How does a small protein grip a surface crowded with positive charge? This site on 50S ribosomal protein L17, from an unclassified Candidatus Bipolaricaulota bacterium, mixes lysines and arginines with hydrophobic side chains across helices and loops. The binder is a nanobody. All structures and binding changes here come from computer prediction, not measurement.

Target: MDHKTKGWNLAKSSHQKQIVANLVKGLIKNGKVDTTVAKAKEASRFADRMVTLAKKGDESARRRSFSFLNDKEAVTTLFENLGERYEDRQGGYTRVLRLPPRKGDGAEMARLTFVENQ

Starting nanobody: QVQLVESGGGSVQAGGSLRLSCAASGQDPLFLIMGWFRQAPGKEREGVAALNRDDGTTYYADSVKGRFTVSLDNAKNTVYLQMNSLKPEDTALYYCAAAVLADSDNIDWKDIDYWGQGTQVTVSA

Predicted starting complex, target first:
């Protein structure tokens, strides 16, 4: 039995990906999510990568998307709706809009949304 | 459309050095991982080195660890492979590769979204 991998074996390091994955799920399900500016920017990069995978549409793309999102409904929405929505667009599927600072601690806040695709 | 273009291959004597470059053009979508595979005659394609663009995490195959260094110039979307102390066993066609997302610590060649055309490295005894 041969279990050798011929690929890249990168070390996992990030509990922070759970937080980002939850933000991206919320974005997919609700069309927007409000969070700190720093988290919105990170989630924007991953959301754009998710749409790119949905546009490729193959089994590897779907498997990698599910591994990140861990939510079958979010993956279904991503692949069946968002991939087609942005078929003619090359990147830049989300945007980060500044919001007023949060009252309690003054944190810089932002709204992450999908861009309108006429 | 993303295109990966390698350069810097060639012939060198054992103990020598080469630096490979791979420039990415077309730049939407964002890819998380960039790196290098190689394929020697009669062998399967194997991962050599890779770099996670978000956090800087690197991978090196055991056979090249300590001799090869992968690095990235984000401004130019270019990944480099510095190959020192080259051995005849390093002779291969070297491919630049990129993945849009990695979901685990094992990125199979089937999970690569973009491939370069390859550049030949030949190391003579």

Numbering runs sequentially along each chain, without an antibody scheme. Swaps are always in the binder, and each mutant is compared with the parent sequence, the best design so far.

Problem. In CDR1, L30 rests against target R45 and R49. In CDR3, I107 lies against target W8 and shares a backbone hydrogen bond with it. If we introduce L30N and I107V, should we expect improvement?

Solution. Yes, improvement is expected, and both swaps enter the parent sequence. N30 makes a backbone hydrogen bond to R49, while V107 keeps the W8 contacts. A polar residue may suit the arginines, though neither swap is tested alone.

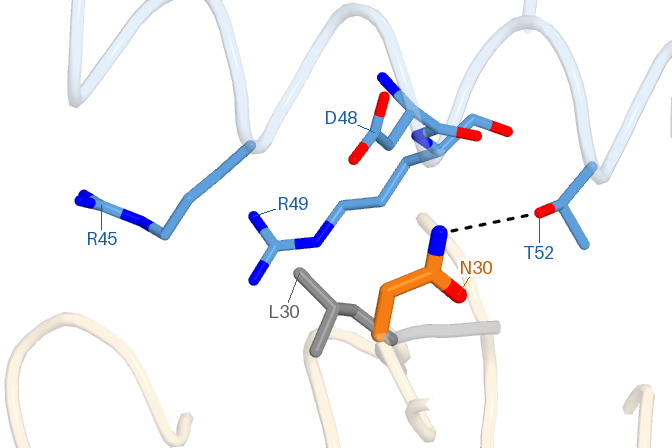
L30N near target R45, D48, R49 and T52, with the old side chain gray, the new one orange and target residues blue. In every panel, a dashed line is a polar contact in that particular model; the text goes by what most predictions agree on, which may be fewer bonds.

Problem. I33 touches target W8 and L10, D105 pairs backbones with L10, and D113 contacts K56 and salt-bridges R64. Is predicted binding better after I33Y, D105R and D113Y, or not?

Solution. It is predicted to be far worse. Y33 keeps its neighbors, but R105 loses the backbone bond and Y113 the salt bridge. Binder D103 also loses its bridge to R63. Removing acids and adding arginine probably clashes with the target's positive charge.

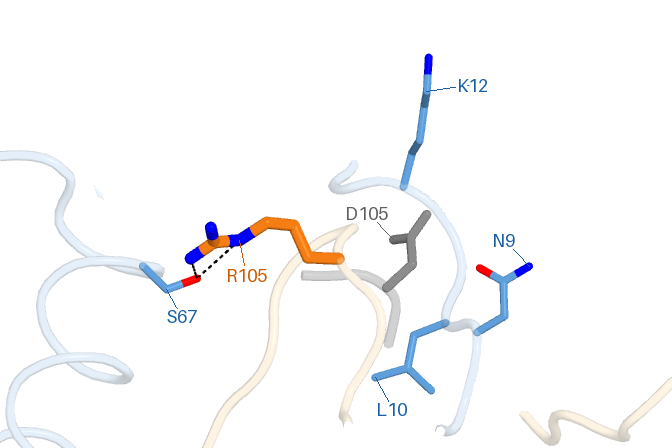
D105R beside target N9, L10, K12 and S67.

Problem. L32 in CDR1 leans on target R49. How does the L32V mutant's predicted binding compare with the parent's?

Solution. It is predicted to bind more weakly. V32 still reaches R49, so the contacts offer no clear explanation. Perhaps the shorter side chain covers the arginine less well.

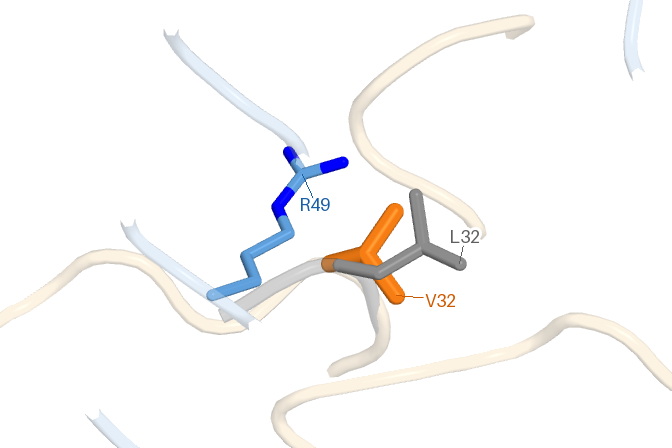
L32V next to target R49.

Problem. N30 has a backbone hydrogen bond to target R49, and I112 in CDR3 sits against W8. Do N30Y and I112L sacrifice predicted binding strength?

Solution. Yes, the predicted loss is large. The mutant cannot be placed reliably on the target, so its contacts are unknown. Tyrosine's bulk or leucine's different branching could be responsible.

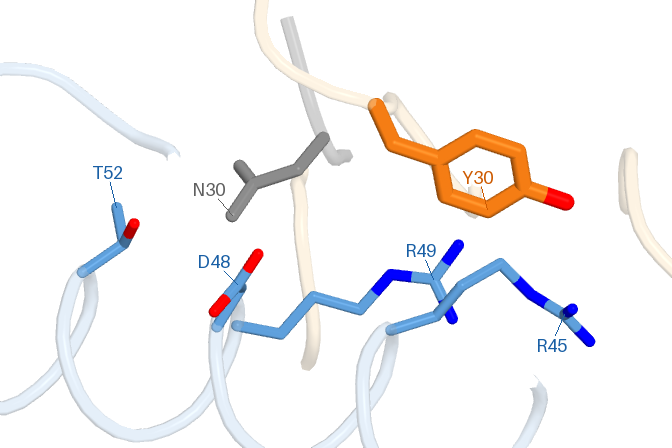
N30Y overlaid on the parent's pose, with target R45, D48, R49 and T52.

Problem. L101 in CDR3 nestles among target F46, M50, L53 and F68, with a backbone hydrogen bond to R64. Is the L101M mutant predicted to bind worse than the parent?

Solution. No, it is predicted to bind better, and M101 is carried forward. It keeps those contacts and also reaches R49. Flexible, unbranched methionine probably fits this hydrophobic patch more fully.

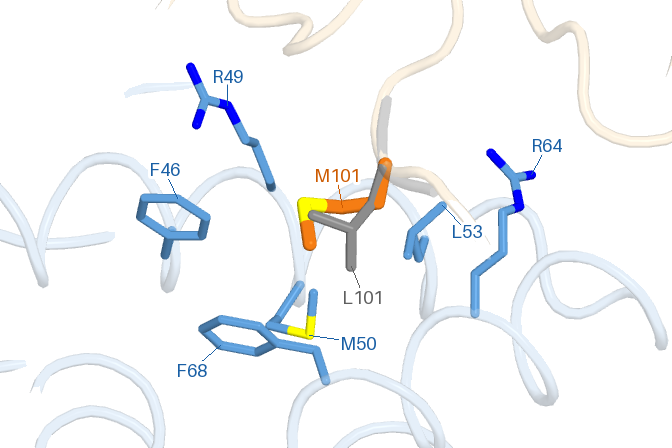
L101M among target F46, R49, M50, L53, R64 and F68.

Problem. N30 now hydrogen-bonds to target R49 and the R45 backbone. D111 in CDR3 salt-bridges R63 and bonds to S60 and R64. If we introduce N30V and D111S, should we expect improvement?

Solution. No, expect a decline. V30 touches D48, R49 and T52 but hydrogen-bonds only through its backbone, and S111 retains just the backbone bond to R64. Lost polar interactions at either position could explain it.

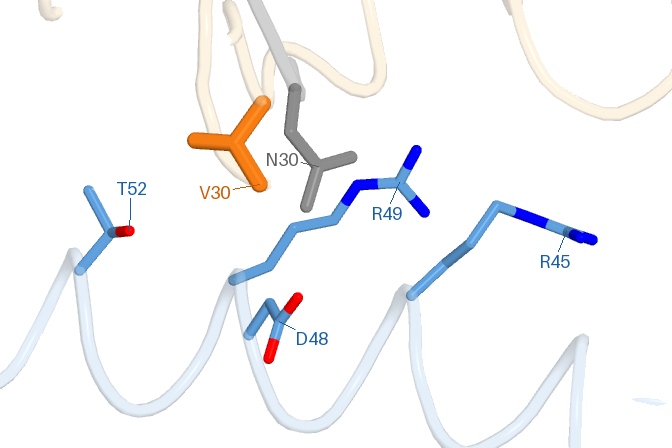
N30V near target R45, D48, R49 and T52.

Problem. I112 lies against the indole ring of target W8. Is predicted binding better after I112R, or not?

Solution. It is far worse in the prediction. R112 finds no stable partner on the target. This lone swap suggests that W8 needs hydrophobic cover here, and the added positive charge may compound the loss.

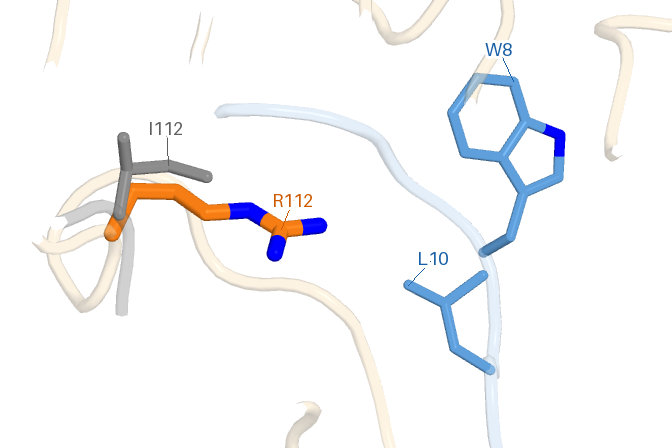
I112R beside target W8 and L10.

Problem. Y59 in CDR2 lies along target W8, N9 and L10, while Y114 in CDR3 only grazes T52. How does predicted binding with Y59W and Y114R compare with the parent's?

Solution. It is predicted to be about the same, so the parent stays. W59 keeps its neighbors and adds a hydrogen bond to the N9 backbone, while R114 makes no lasting contact. Both swaps may be tolerated, or their effects may cancel.

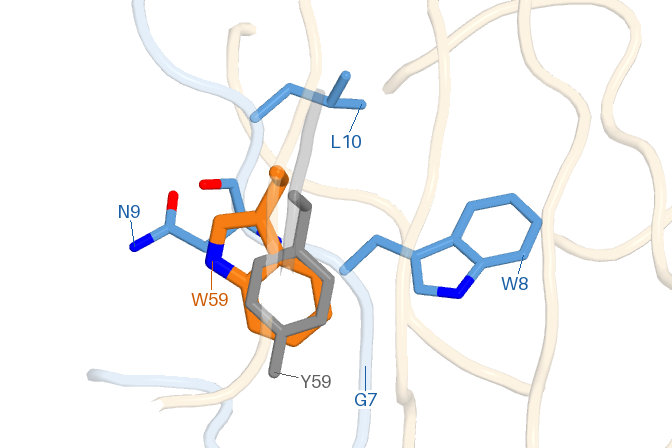
Y59W alongside target G7, W8, N9 and L10.

Problem. A102 in CDR3 just brushes target R64. Does A102I sacrifice predicted binding strength?

Solution. Yes, predicted strength falls. I102 gains no real contact, and neighboring D103 shifts its packing from R63 toward R64. Hydrophobic bulk seems to have nothing to settle against here.

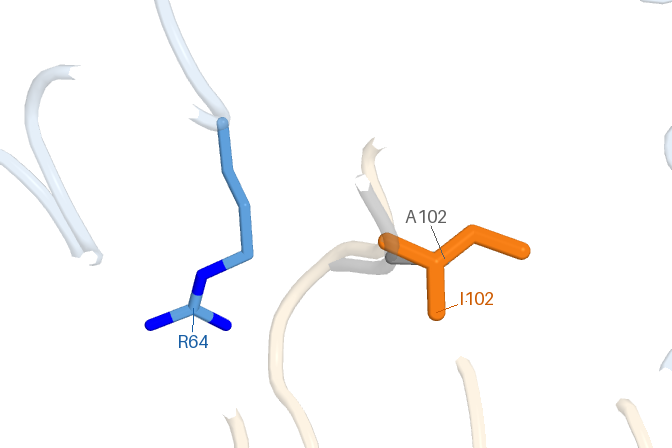
A102I near target R64.

Problem. Q27 in CDR1 touches target Q90, A102 skims R64, and S104 hydrogen-bonds to S67 through both backbone and side chain. Is the mutant with Q27S, A102D and S104D predicted to bind worse than the parent?

Solution. No, it is predicted to bind better, and all three swaps are kept. S27 still touches Q90, D102 gains a salt bridge to K17, and D104 retains the backbone bond to S67. Binder E44 also meets K6. Added negative charge plausibly helps, though no swap earns the credit alone.

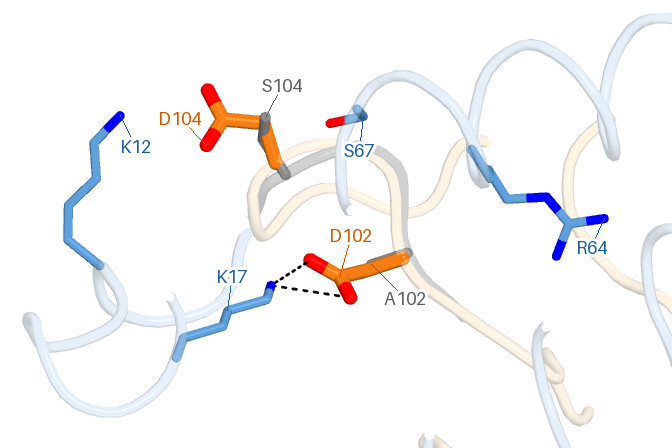
S104D and A102D with target K12, K17, R64 and S67.

Problem. D102 salt-bridges target K17, and N106 in CDR3 lightly touches K4, W8 and N9. If we introduce D102F and N106M, should we expect improvement?

Solution. No, a decline is expected. M106 settles against T5, G7 and N9, but F102 gives up the bridge for glancing contacts. Losing that charge pair may outweigh the added packing.

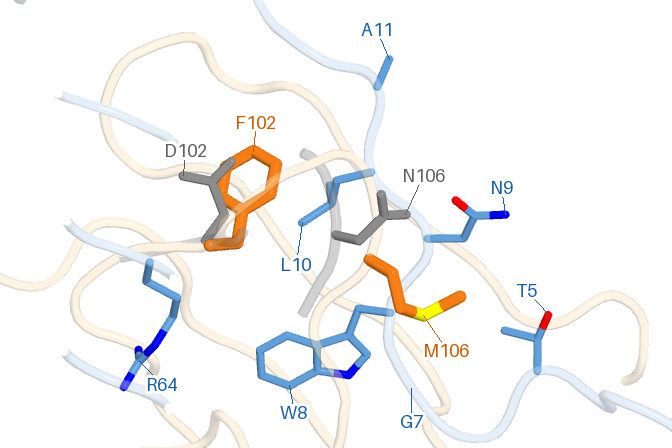
N106M and D102F near target T5, G7, W8, N9, L10, A11 and R64.

Problem. D103 salt-bridges target R63 and hydrogen-bonds to S67. D113 touches K56 and salt-bridges R64. Is predicted binding better after D103M and D113K, or not?

Solution. It is predicted to be far worse, and no dependable bound arrangement emerges. The likely cause is that both acids are gone and a lysine now sits where the parent faces K56 and R64.

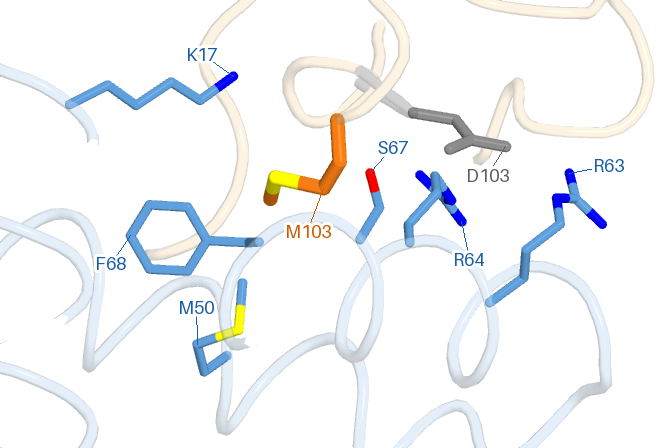
D103M overlaid on the parent's pose, with target K17, R63, R64 and S67.

Problem. D54 in CDR2 salt-bridges target R45 and R49, D102 pairs with K17, and Y114 grazes T52 and K56. How does predicted binding with D54N, D102E and Y114V compare with the parent's?

Solution. Weaker binding is predicted. N54 trades its bridges for a hydrogen bond to E42 and contact with F46. E102 keeps the K17 bridge, and V114 has no steady partner. Neutralizing position 54 is a plausible cause, though it is not isolated.

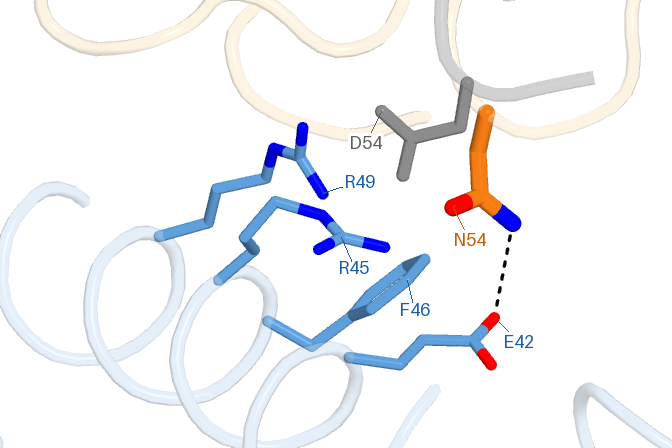
D54N among target E42, R45, F46 and R49.

Problem. I33 contacts target W8 and L10, T57 in CDR2 skims L10 and A11, and D113 touches K56 and bridges to R64. Do I33M, T57W and D113E sacrifice predicted binding strength?

Solution. Yes, predicted strength drops. W57 rests on L10 and E113 bridges both K56 and R64, but M33 loses L10, and binder E44 and D105 lose packing against K6 and K12. The contacts identify no single cause, and an extra salt bridge does not guarantee a gain.

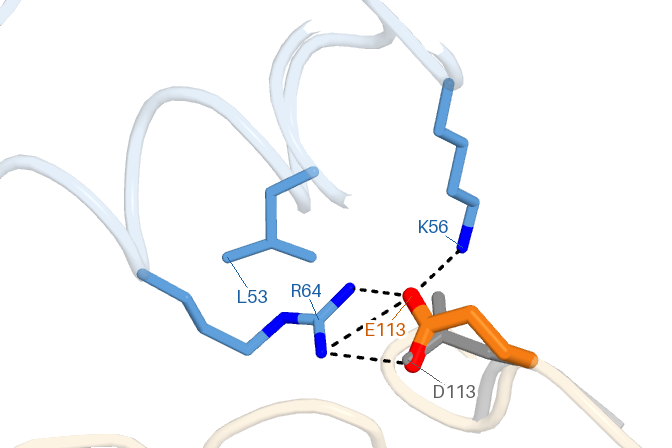
D113E beside target L53, K56 and R64.

Problem. In CDR1, D28 touches target G91 and G35 lies at the edge of W8. D102 pairs with K17. Is the mutant with D28N, G35S and D102S predicted to bind worse than the parent?

Solution. Yes, it is predicted to be worse. N28 loses G91 and S102 loses K17. S35 still only grazes W8, but binder I33 and W36 lose their contacts with it. Reduced negative charge and disturbance around W8 may both contribute.

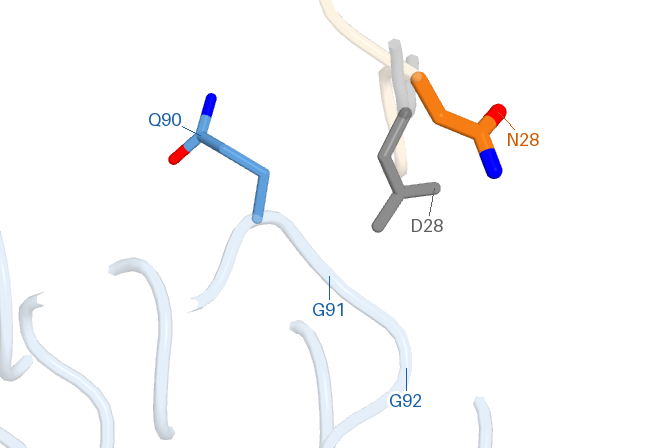
D28N near target Q90, G91 and G92.

Problem. N106 makes only faint contact with target K4, W8 and N9. If we introduce N106Y, should we expect improvement?

Solution. No, expect no meaningful change, so the parent stays. Y106 lies against K4, G7, W8 and N9 and hydrogen-bonds to the G7 backbone. There appears to be room for a ring, but these added contacts bring no predicted benefit.

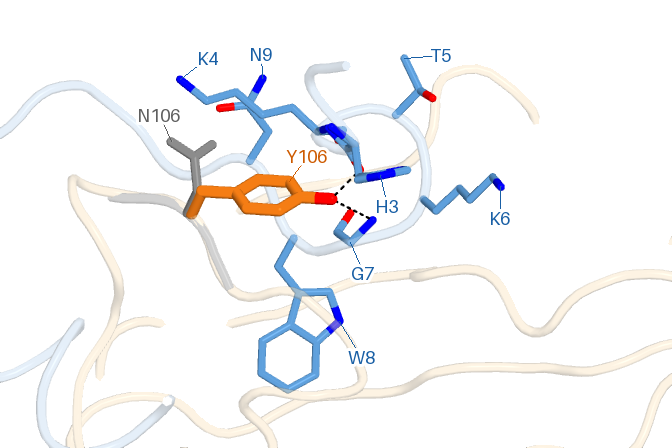
N106Y along target H3 through N9.

The best design carries Q27S, L30N, L101M, A102D, S104D and I107V. It is predicted to bind far better than the starting nanobody, with a confidently modelled interface.

Final nanobody: QVQLVESGGGSVQAGGSLRLSCAASGSDPNFLIMGWFRQAPGKEREGVAALNRDDGTTYYADSVKGRFTVSLDNAKNTVYLQMNSLKPEDTALYYCAAAVMDDDDNVDWKDIDYWGQGTQVTVSA

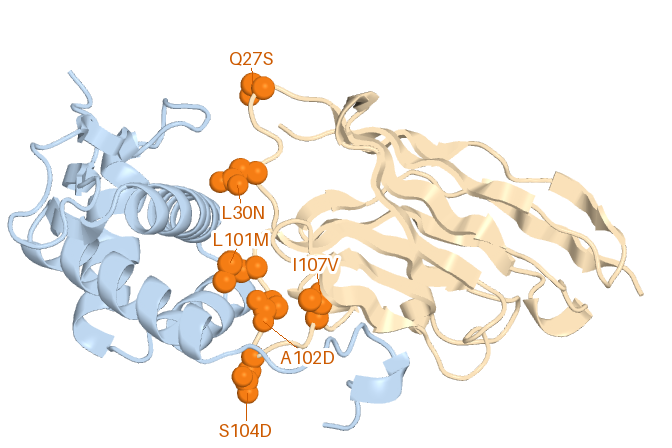
The whole final complex, with the target pale blue, the binder pale orange and side chains that differ from the start as orange spheres.

The predictions favor hydrophobic anchors surrounded by acids. Target W8 is enclosed by binder I33, F37, Y59, V107 and I112, while G47, D105 and V107 pair backbones with the target's K6 to L10 stretch. Methionine at binder position 101 suits the patch formed by target F46, M50, L53 and F68. Beside target R49, the favored binder residues are leucine at 32 and a small polar side chain at 30.

Among the binder's acids, D54 faces target R45 and R49, D102 and D105 face K17, and D103, D111 and D113 engage R63 and R64. Most evidence for them comes from combined swaps, so the overall pattern is firmer than any one assignment. The predictions argue against removing these acids, placing positive charge at binder positions 105, 112 or 113, shortening L32, or adding hydrophobic bulk at 102.